User: The target is gluconeogenesis factor from the Patescibacteria group: MINSKSPQKRIVVIGGGTGTFVVLRGLKAYPVHLSAIVTMSDSGGSNKRIRDEFGLLPTSDIRQCLVALSDENGGAGLLRKLFMYRFERGRGIKGMTFGNLFMAALSDILGSQSEAIRQTSRVLRVRGTVIPVSYTDTNLFAQYEDGHILSEEHLIDEPSHDGRMKITRAFLKPKATANPEAIKAIEAANLIILGPGDLYTSIMPNLLVDGISEAIRRSKAKKVYVVNLMTKPMRHPMSNRW

The starting design is a 71-residue minibinder: MSSKIVVVKARFAQDSDGHDVLIFAVATDDGKFMKAAKQLDDGSFQFSPHEPIDDLDDIDNIDPDDIQFLQ

Co-folded model of the target and the binder:
């Protein structure tokens, strides 16, 4: 008797930010094995305070991916909202998200940030796997034609601007080693989705991790990108960002 | 904030010297461009300038050895 089924298709999404959030939310409805690969690079805000006060890697991109893949109904739906909640008051906590504080506390309780992420995934009833691309504490930098170096948040690279100094190189400092789970997910994938996303804030932080670009190139997976369809102007409350 | 260069397609290639060459089709306020990144021995990526393209699929046929990288 043979009673086996074809293995479920495996999809890897590489990126970060709001574009990746949208892709993950859309894909979780399908009967696929979904993995999100995301950086833990720090670009400021509450991430800096988590790093400074707890010695932990930033979790904001991880938090967004966990929320995107979380169960939106019932009790999990309320926890999802809490995970996105940002404190607007309080001398010591203003500007921090509940989700980042939750994972910081859980990291301390469990003695492991990777275990905290795994347990948070269970609490939010995440459909799939969220995989940090690296656990190396690193930042993205770029070098310009004149040799000067700027950090990720200050980078400017416009294709048609005459006279503007061009970016010649990008790198992580210190060099980052790949999370073996990220490599395994890429190697096992049937489909790899890259983007949509900003080259410097969403794409390069993942691809600069040692071993990631090679793993993607060698993979037998179909490789695709996601193009933003249509954006309508949206007004957000402007009280606490931008 | 950083530049707004949205990757909309990518090709993962290798040049004749064995370096990984990532070839991106990017969308900007000024149109569609190819931008390439060659991974150097130290792990950094060296970039090409933006080159205008008409179609996202134009990147499928670019020879990595023909790409000019910024110094």
């Amino acid at each position: 008797m043979i009673n086996s089924k074809s293995p479920q298709k495996r999809i890897v999404v590489i990126g970060g930010g709001t574009g990746t959030f949208v892709v993950l939310r859309g894909l979780k409805a399908y009967p696929v094995h979904l993995s999100a690969i995301v950086t833990m690079s720090d670009s400021g805000g509450s991430n800096k305070r988590i790093r400074d006060e707890f010695g932990l890697l930033p979790t904001s991109d991880i938090r967004q991916c966990l929320v995107a893949l979380s169960d939106e109904n019932g009790g999990a739906g309320l926890l999802r909202k809490l995970f996105m909640y940002r404190f607007e008051r309080g001398r010591g906590i203003k500007g921090m998200t509940f989700g980042n504080l939750f994972m910081a506390a859980l990291s301390d309780i469990l003695g492991s940030q990777s275990e905290a992420i795994r347990q948070t995934s269970r609490v939010l009833r995440v459909r799939g796997t969220v995989i940090p691309v690296s656990y190396t504490d690193t930042n993205l930098f770029a070098q310009y034609e004149d040799g000067h170096i700027l950090s990720e948040e200050h980078l400017i690279d416009e294709p048609s601007h005459d006279g503007r100094m061009k970016i010649t190189r990008a790198f992580l400092k210190p060099k980052a080693t790949a999370n073996p789970e990220a490599i395994k997910a890429i190697e096992a994938a049937n489909l790899i989705i890259l983007g949509p996303g900003d080259l410097y804030t969403s794409i390069m932080p993942n691809l600069l991790v040692d071993g990631i670009s090679e793993a993607i190139r060698r993979s037998k997976a179909k490789k695709v990108y996601v193009v933003n369809l249509m954006t309508k102007p949206m007004r957000h409350p402007m009280s606490n960002r931008w | 904030m950083s530049s707004k260069i949205v990757v909309v397609k990518a090709r993962f290639a290798q040049d004749s010297d064995g370096h990984d060459v990532l070839i991106f089709a990017v969308a900007t306020d000024d149109g569609k461009f190819m931008k390439a990144a060659k991974q150097l021995d130290d792990g950094s990526f060296q970039f090409s300038p933006h080159e205008p393209i008409d179609d996202l699929d134009d990147i499928d046929n670019i020879d990595p050895d023909d790409i000019q990288f910024l110094q």

Where does it sit?

Reply: All structures and outcomes here come from structure prediction, with no binding measured. Binder F12, L22, F24, F45 and F47 cover a hydrophobic patch that includes target L199, M204, L207 and L208. The binder's fourth strand pairs with the backbone of target T168 and A170, while binder D20 and D42 form salt bridges with target R217 and R169, respectively.

User: What does L70R do to the binder?

Reply: L70, in a loop, rests against target K166 and T168. Predicted affinity is about the same, so the start remains the incumbent, the best design so far. Arginine keeps both contacts and hydrogen-bonds to the backbone of target I167; its long stem probably stands in for leucine.

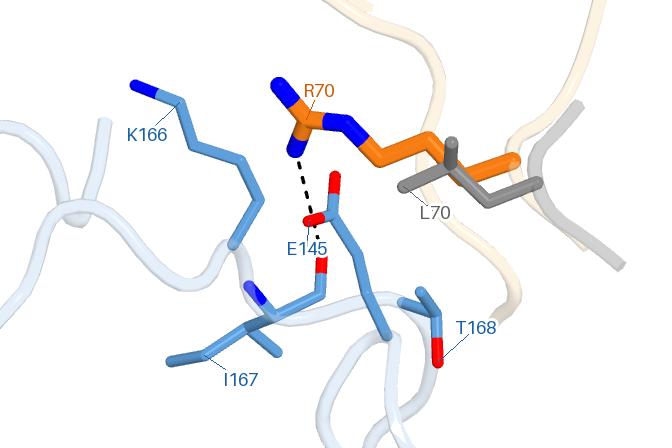
L70R, with the old side chain gray, the new one orange, and target E145, K166, I167 and T168 blue. Each close-up shows one of several predicted models, with close polar atoms joined by dashes; a bond that most other predictions lack is treated as absent in the text.

User: What about F33L with S44G?

Reply: F33, on the third strand, has no lasting target contact; S44, on the fourth, lies against target R169 and F171. Predicted affinity decreases sharply. Glycine only grazes those residues, and the binder shifts, drawing its F12 and L22 off target L207. Glycine may loosen the strand, or leucine may disturb the fold; this candidate cannot separate the two.

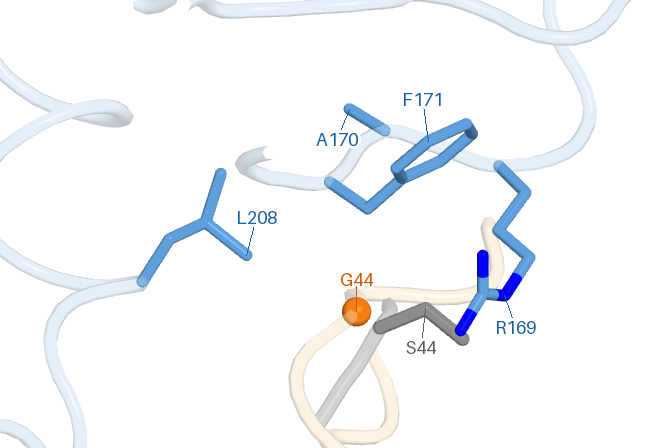
S44G beside target R169, A170, F171 and L208.

User: And D42Y?

Reply: D42 makes its salt bridge to target R169 from a loop. The change decreases predicted affinity. Tyrosine leans on target K175 instead, and the binder moves, gaining contact with target W242 but giving up packing on L199 and L207. The charge pair likely helps hold it in position.

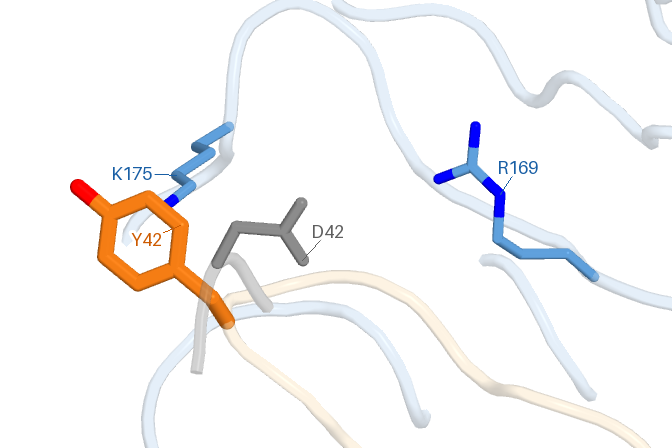
D42Y with target R169 and K175.

User: How does F47W fare?

Reply: F47, on the fourth strand, nestles between target residues I167 to A170 and the helical Y200 and M204. Predicted affinity decreases. Tryptophan keeps the backbone bond but trades target A170 for L199, which binder K35 no longer touches. The larger ring probably fits this space less well.

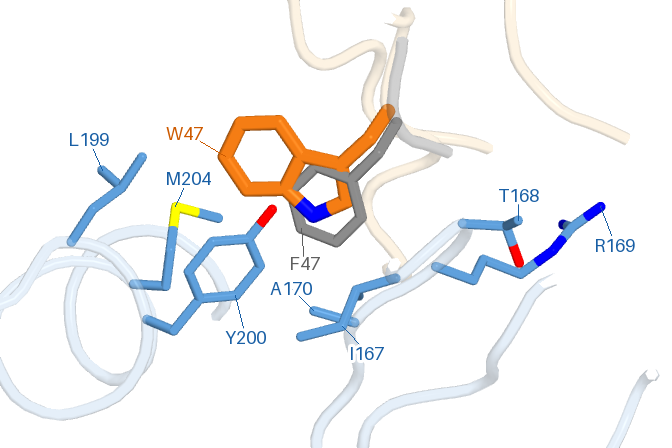
F47W among target I167 to A170, L199, Y200 and M204.

User: What happens with F45V?

Reply: F45, on the same strand, bonds to the backbone of target A170 and sets its ring against M204, L207 and L208. Here predicted affinity decreases. Valine keeps the bond but reaches only L208, so it seems too short to cover the patch.

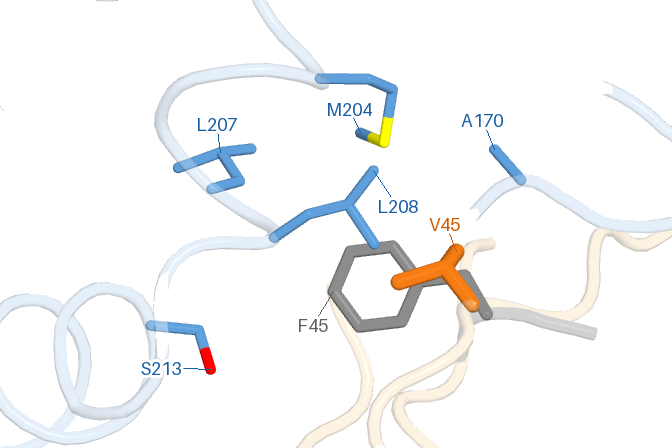
F45V near target A170, M204, L207 and L208.

User: And F12L?

Reply: From the first strand, F12 touches target L194, L207, I216 and R217. Predicted affinity hardly moves, and the incumbent stays. Leucine retains only R217, and binder D20 loses its hydrogen bond to target S213. The contacts do not explain why these losses cost so little.

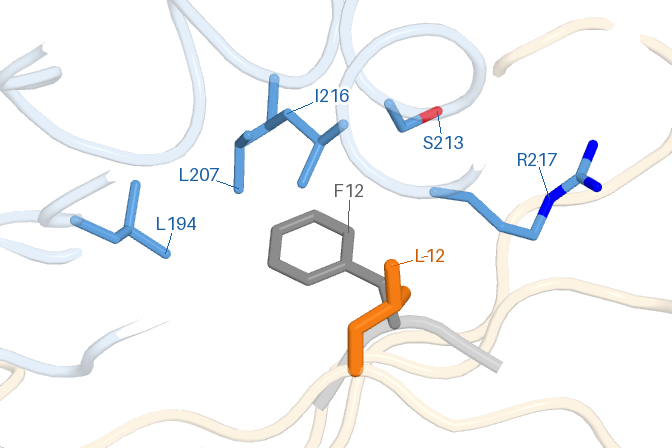
F12L with target L194, L207, I216 and R217.

User: What does F45H do?

Reply: It replaces the ring lying on target M204, L207 and L208, and predicted affinity decreases. Histidine keeps M204 and L208 but misses L207, and the binder's hydrogen bonds to target S213 disappear. Taken with valine, this suggests the position needs both reach and a nonpolar surface.

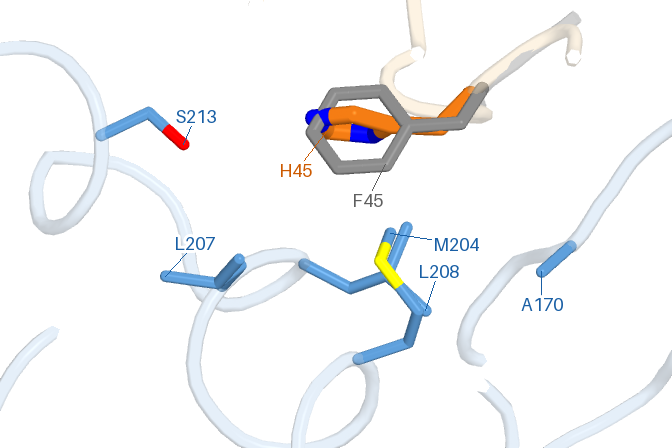
F45H near target A170, M204, L207, L208 and S213.

User: How about I5R with Q46S?

Reply: I5, on the first strand, contacts target L199 and bonds through its backbone to D198 and L199. Q46, on the fourth, only skims target T168 and R169. The pair leaves predicted affinity essentially unchanged and is not kept. Arginine lies against target N228 instead, perhaps offsetting the lost contacts, while serine stays peripheral.

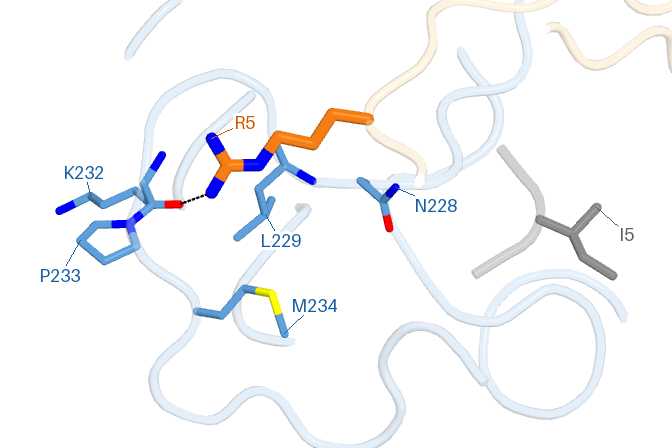
I5R near target N228, L229 and K232, with the old binder laid onto the new pose.

User: And S3E?

Reply: S3, in the opening loop, just brushes target I156. Predicted affinity holds level, so serine stays. Glutamate makes similarly faint contact with target M230, and probably neither side chain contributes much.

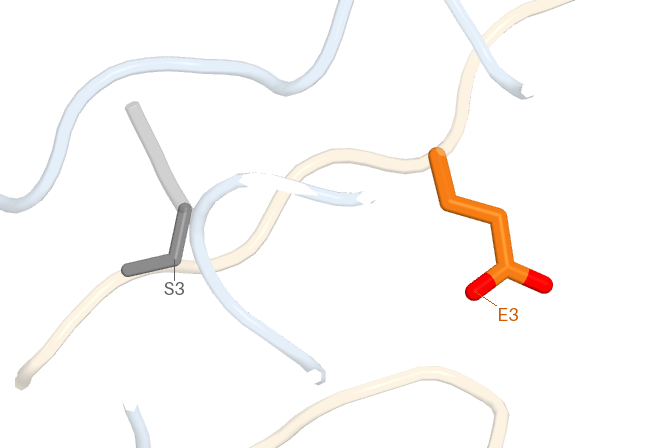
S3E, with the old binder superimposed on the new pose.

User: What comes of A27E?

Reply: A27, on the second strand, has no consistent target contact. Predicted affinity increases, and this candidate becomes the incumbent. Glutamate only grazes target L229. Elsewhere, binder I5 gains target V226, while binder K35 leaves target L199 and binder Q39 loses its bond to target S213. These contacts offer no clear explanation, so the effect may be indirect.

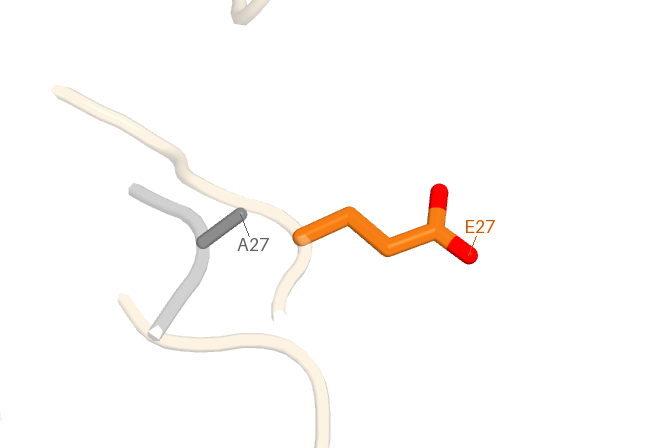
A27E, with the old binder overlaid on the new pose.

User: What about L22I with H50V?

Reply: L22, on the second strand, touches target L207; H50, in a loop, rests on target W242 and hydrogen-bonds to its backbone. Together the changes increase predicted affinity, and both join A27E in the incumbent. Isoleucine scarcely reaches L207, valine stays on W242 without the bond, and binder M1 picks up target M230. Isoleucine may suit the strand, or valine the tryptophan ring, but neither can be credited alone.

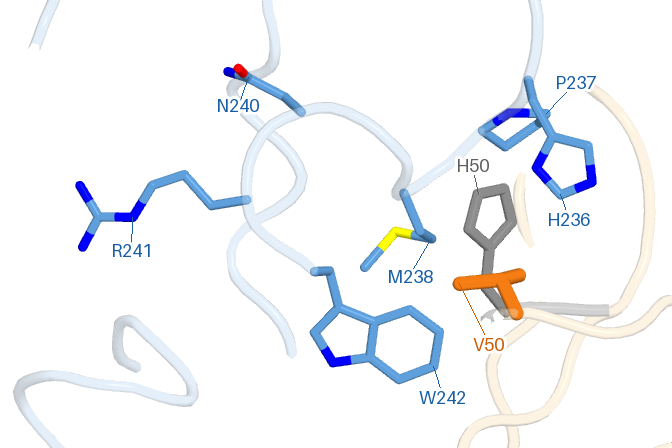
H50V beside target H236, P237, N240 and W242.

User: How does F24S do?

Reply: F24, on the second strand, now contacts target L199 and Y225. There is no appreciable change in predicted affinity, and phenylalanine is retained. Serine hardly meets target Y225 and W242, but binder V8 and A10 settle onto target V227 and Y225, which may compensate.

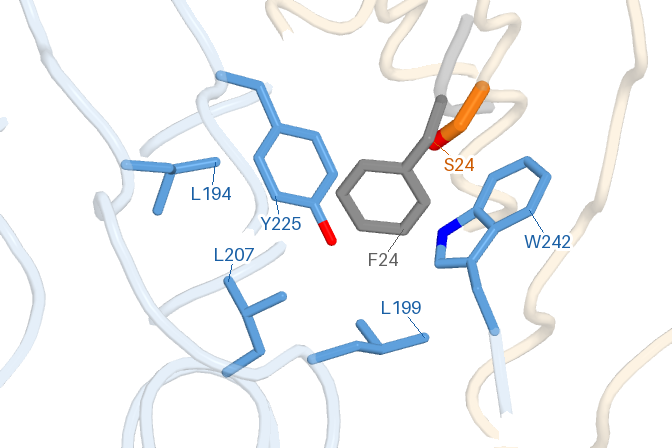
F24S among target L199, L207, Y225 and W242.

User: And D30E?

Reply: D30 sits in a loop, lightly touching target P237. Predicted affinity stays about the same, and the incumbent stands. Glutamate finds no stable partner, as might be expected of a similar side chain at the rim.

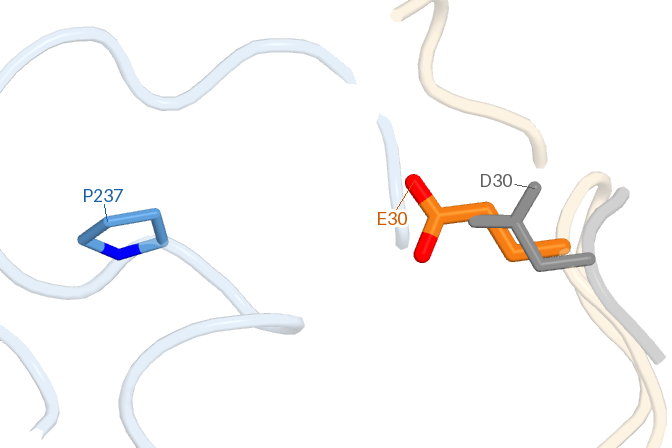
D30E near target P237.

User: What does K35F do?

Reply: In the incumbent, K35 on the third strand lies along target W242 and hydrogen-bonds to its backbone. With phenylalanine, predicted affinity decreases. The ring contacts target L199 and W242, but the binder shifts, and its K4 and V6 lose their backbone pairing with target L229 and V227. The added packing apparently cannot repay the lost hydrogen bonds.

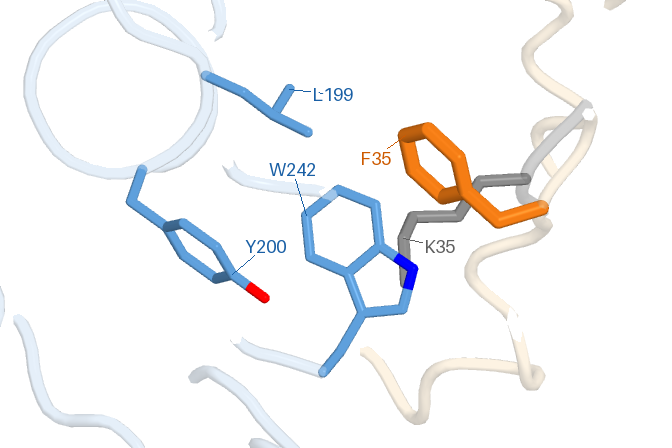
K35F with target L199, Y200 and W242.

User: What about F12L together with L70V?

Reply: F12 now touches target L194, L207, I216, R217 and K223, while L70 rests on target K166 and T168. A large decrease in predicted affinity follows. L12 keeps only I216 and R217, and V70 only T168. F12L alone is tolerated, but in the starting design, so the cause could be L70V, the combined loss of packing, or a greater reliance on F12 in this incumbent.

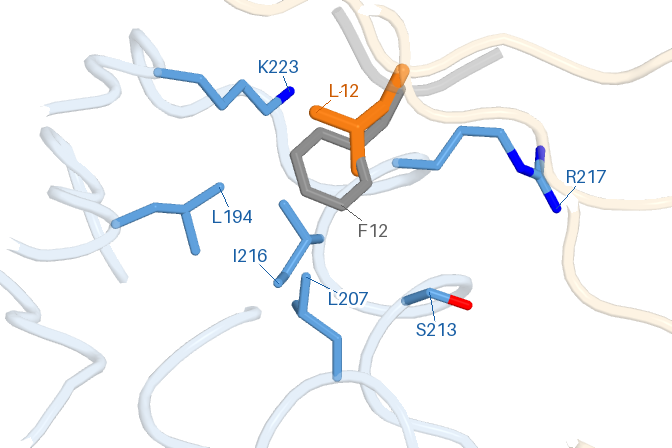
F12L among target L194, L207, I216, R217 and K223.

User: And V8G?

Reply: V8, on the first strand, pairs with the backbone of target Y225 and also presses against that residue. Predicted affinity increases, making this the incumbent. Glycine keeps the backbone bond and loses the packing, and binder V7 leaves target V224. Removing the side chain might ease crowding between the strands, though the contacts alone do not account for the gain.

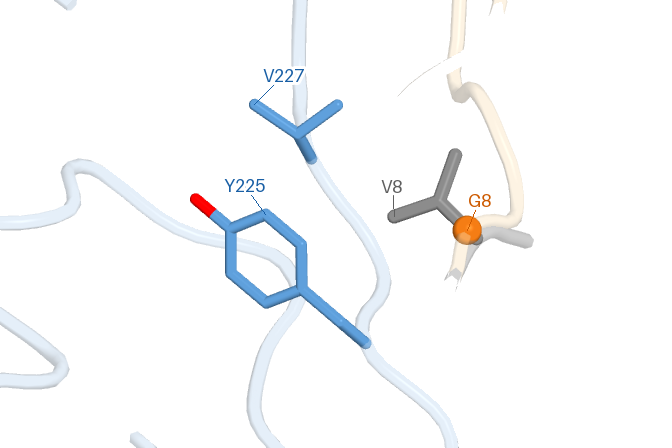
V8G beside target Y225 and V227.

User: Which design comes out best?

Reply: The one carrying V8G, L22I, A27E and H50V, whose predicted affinity increases greatly over the start: MSSKIVVGKARFAQDSDGHDVIIFAVETDDGKFMKAAKQLDDGSFQFSPVEPIDDLDDIDNIDPDDIQFLQ

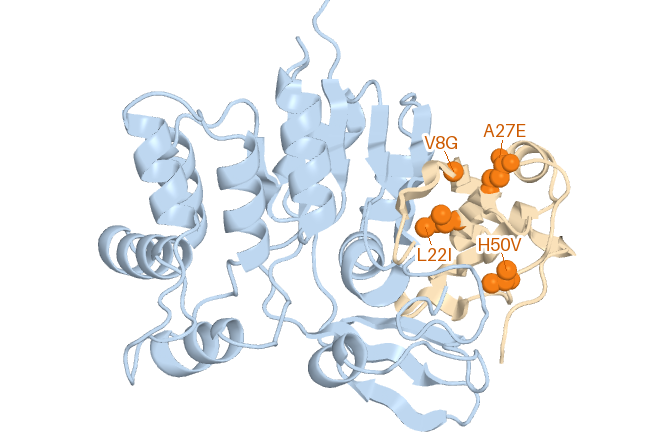
The final complex, with the target pale blue, the binder pale orange and side chains that differ from the start as orange spheres.

User: What does this target want from a binder?

Reply: The predictions favor backbone pairing along two target strands, with hydrophobic packing between them. In the confidently modelled final interface, binder K4, V6 and G8 pair with target L229, V227 and Y225, while binder F45 and F47 pair with target A170 and T168.

On the binder, phenylalanine is preferred at 45 over valine or histidine, and at 47 over tryptophan. D42, facing target R169, and K35, finally hydrogen-bonded to target Y200, fare better than aromatic replacements. Glycine is favored at 8 and glutamate at 27, as are I22 and V50 taken together. Positions 3, 24 and 30 tolerate the changes tried.

The predictions argue against shortening F12 and L70 together, combining F33L with S44G, and exchanging polar anchors for bulky rings that shift the binder.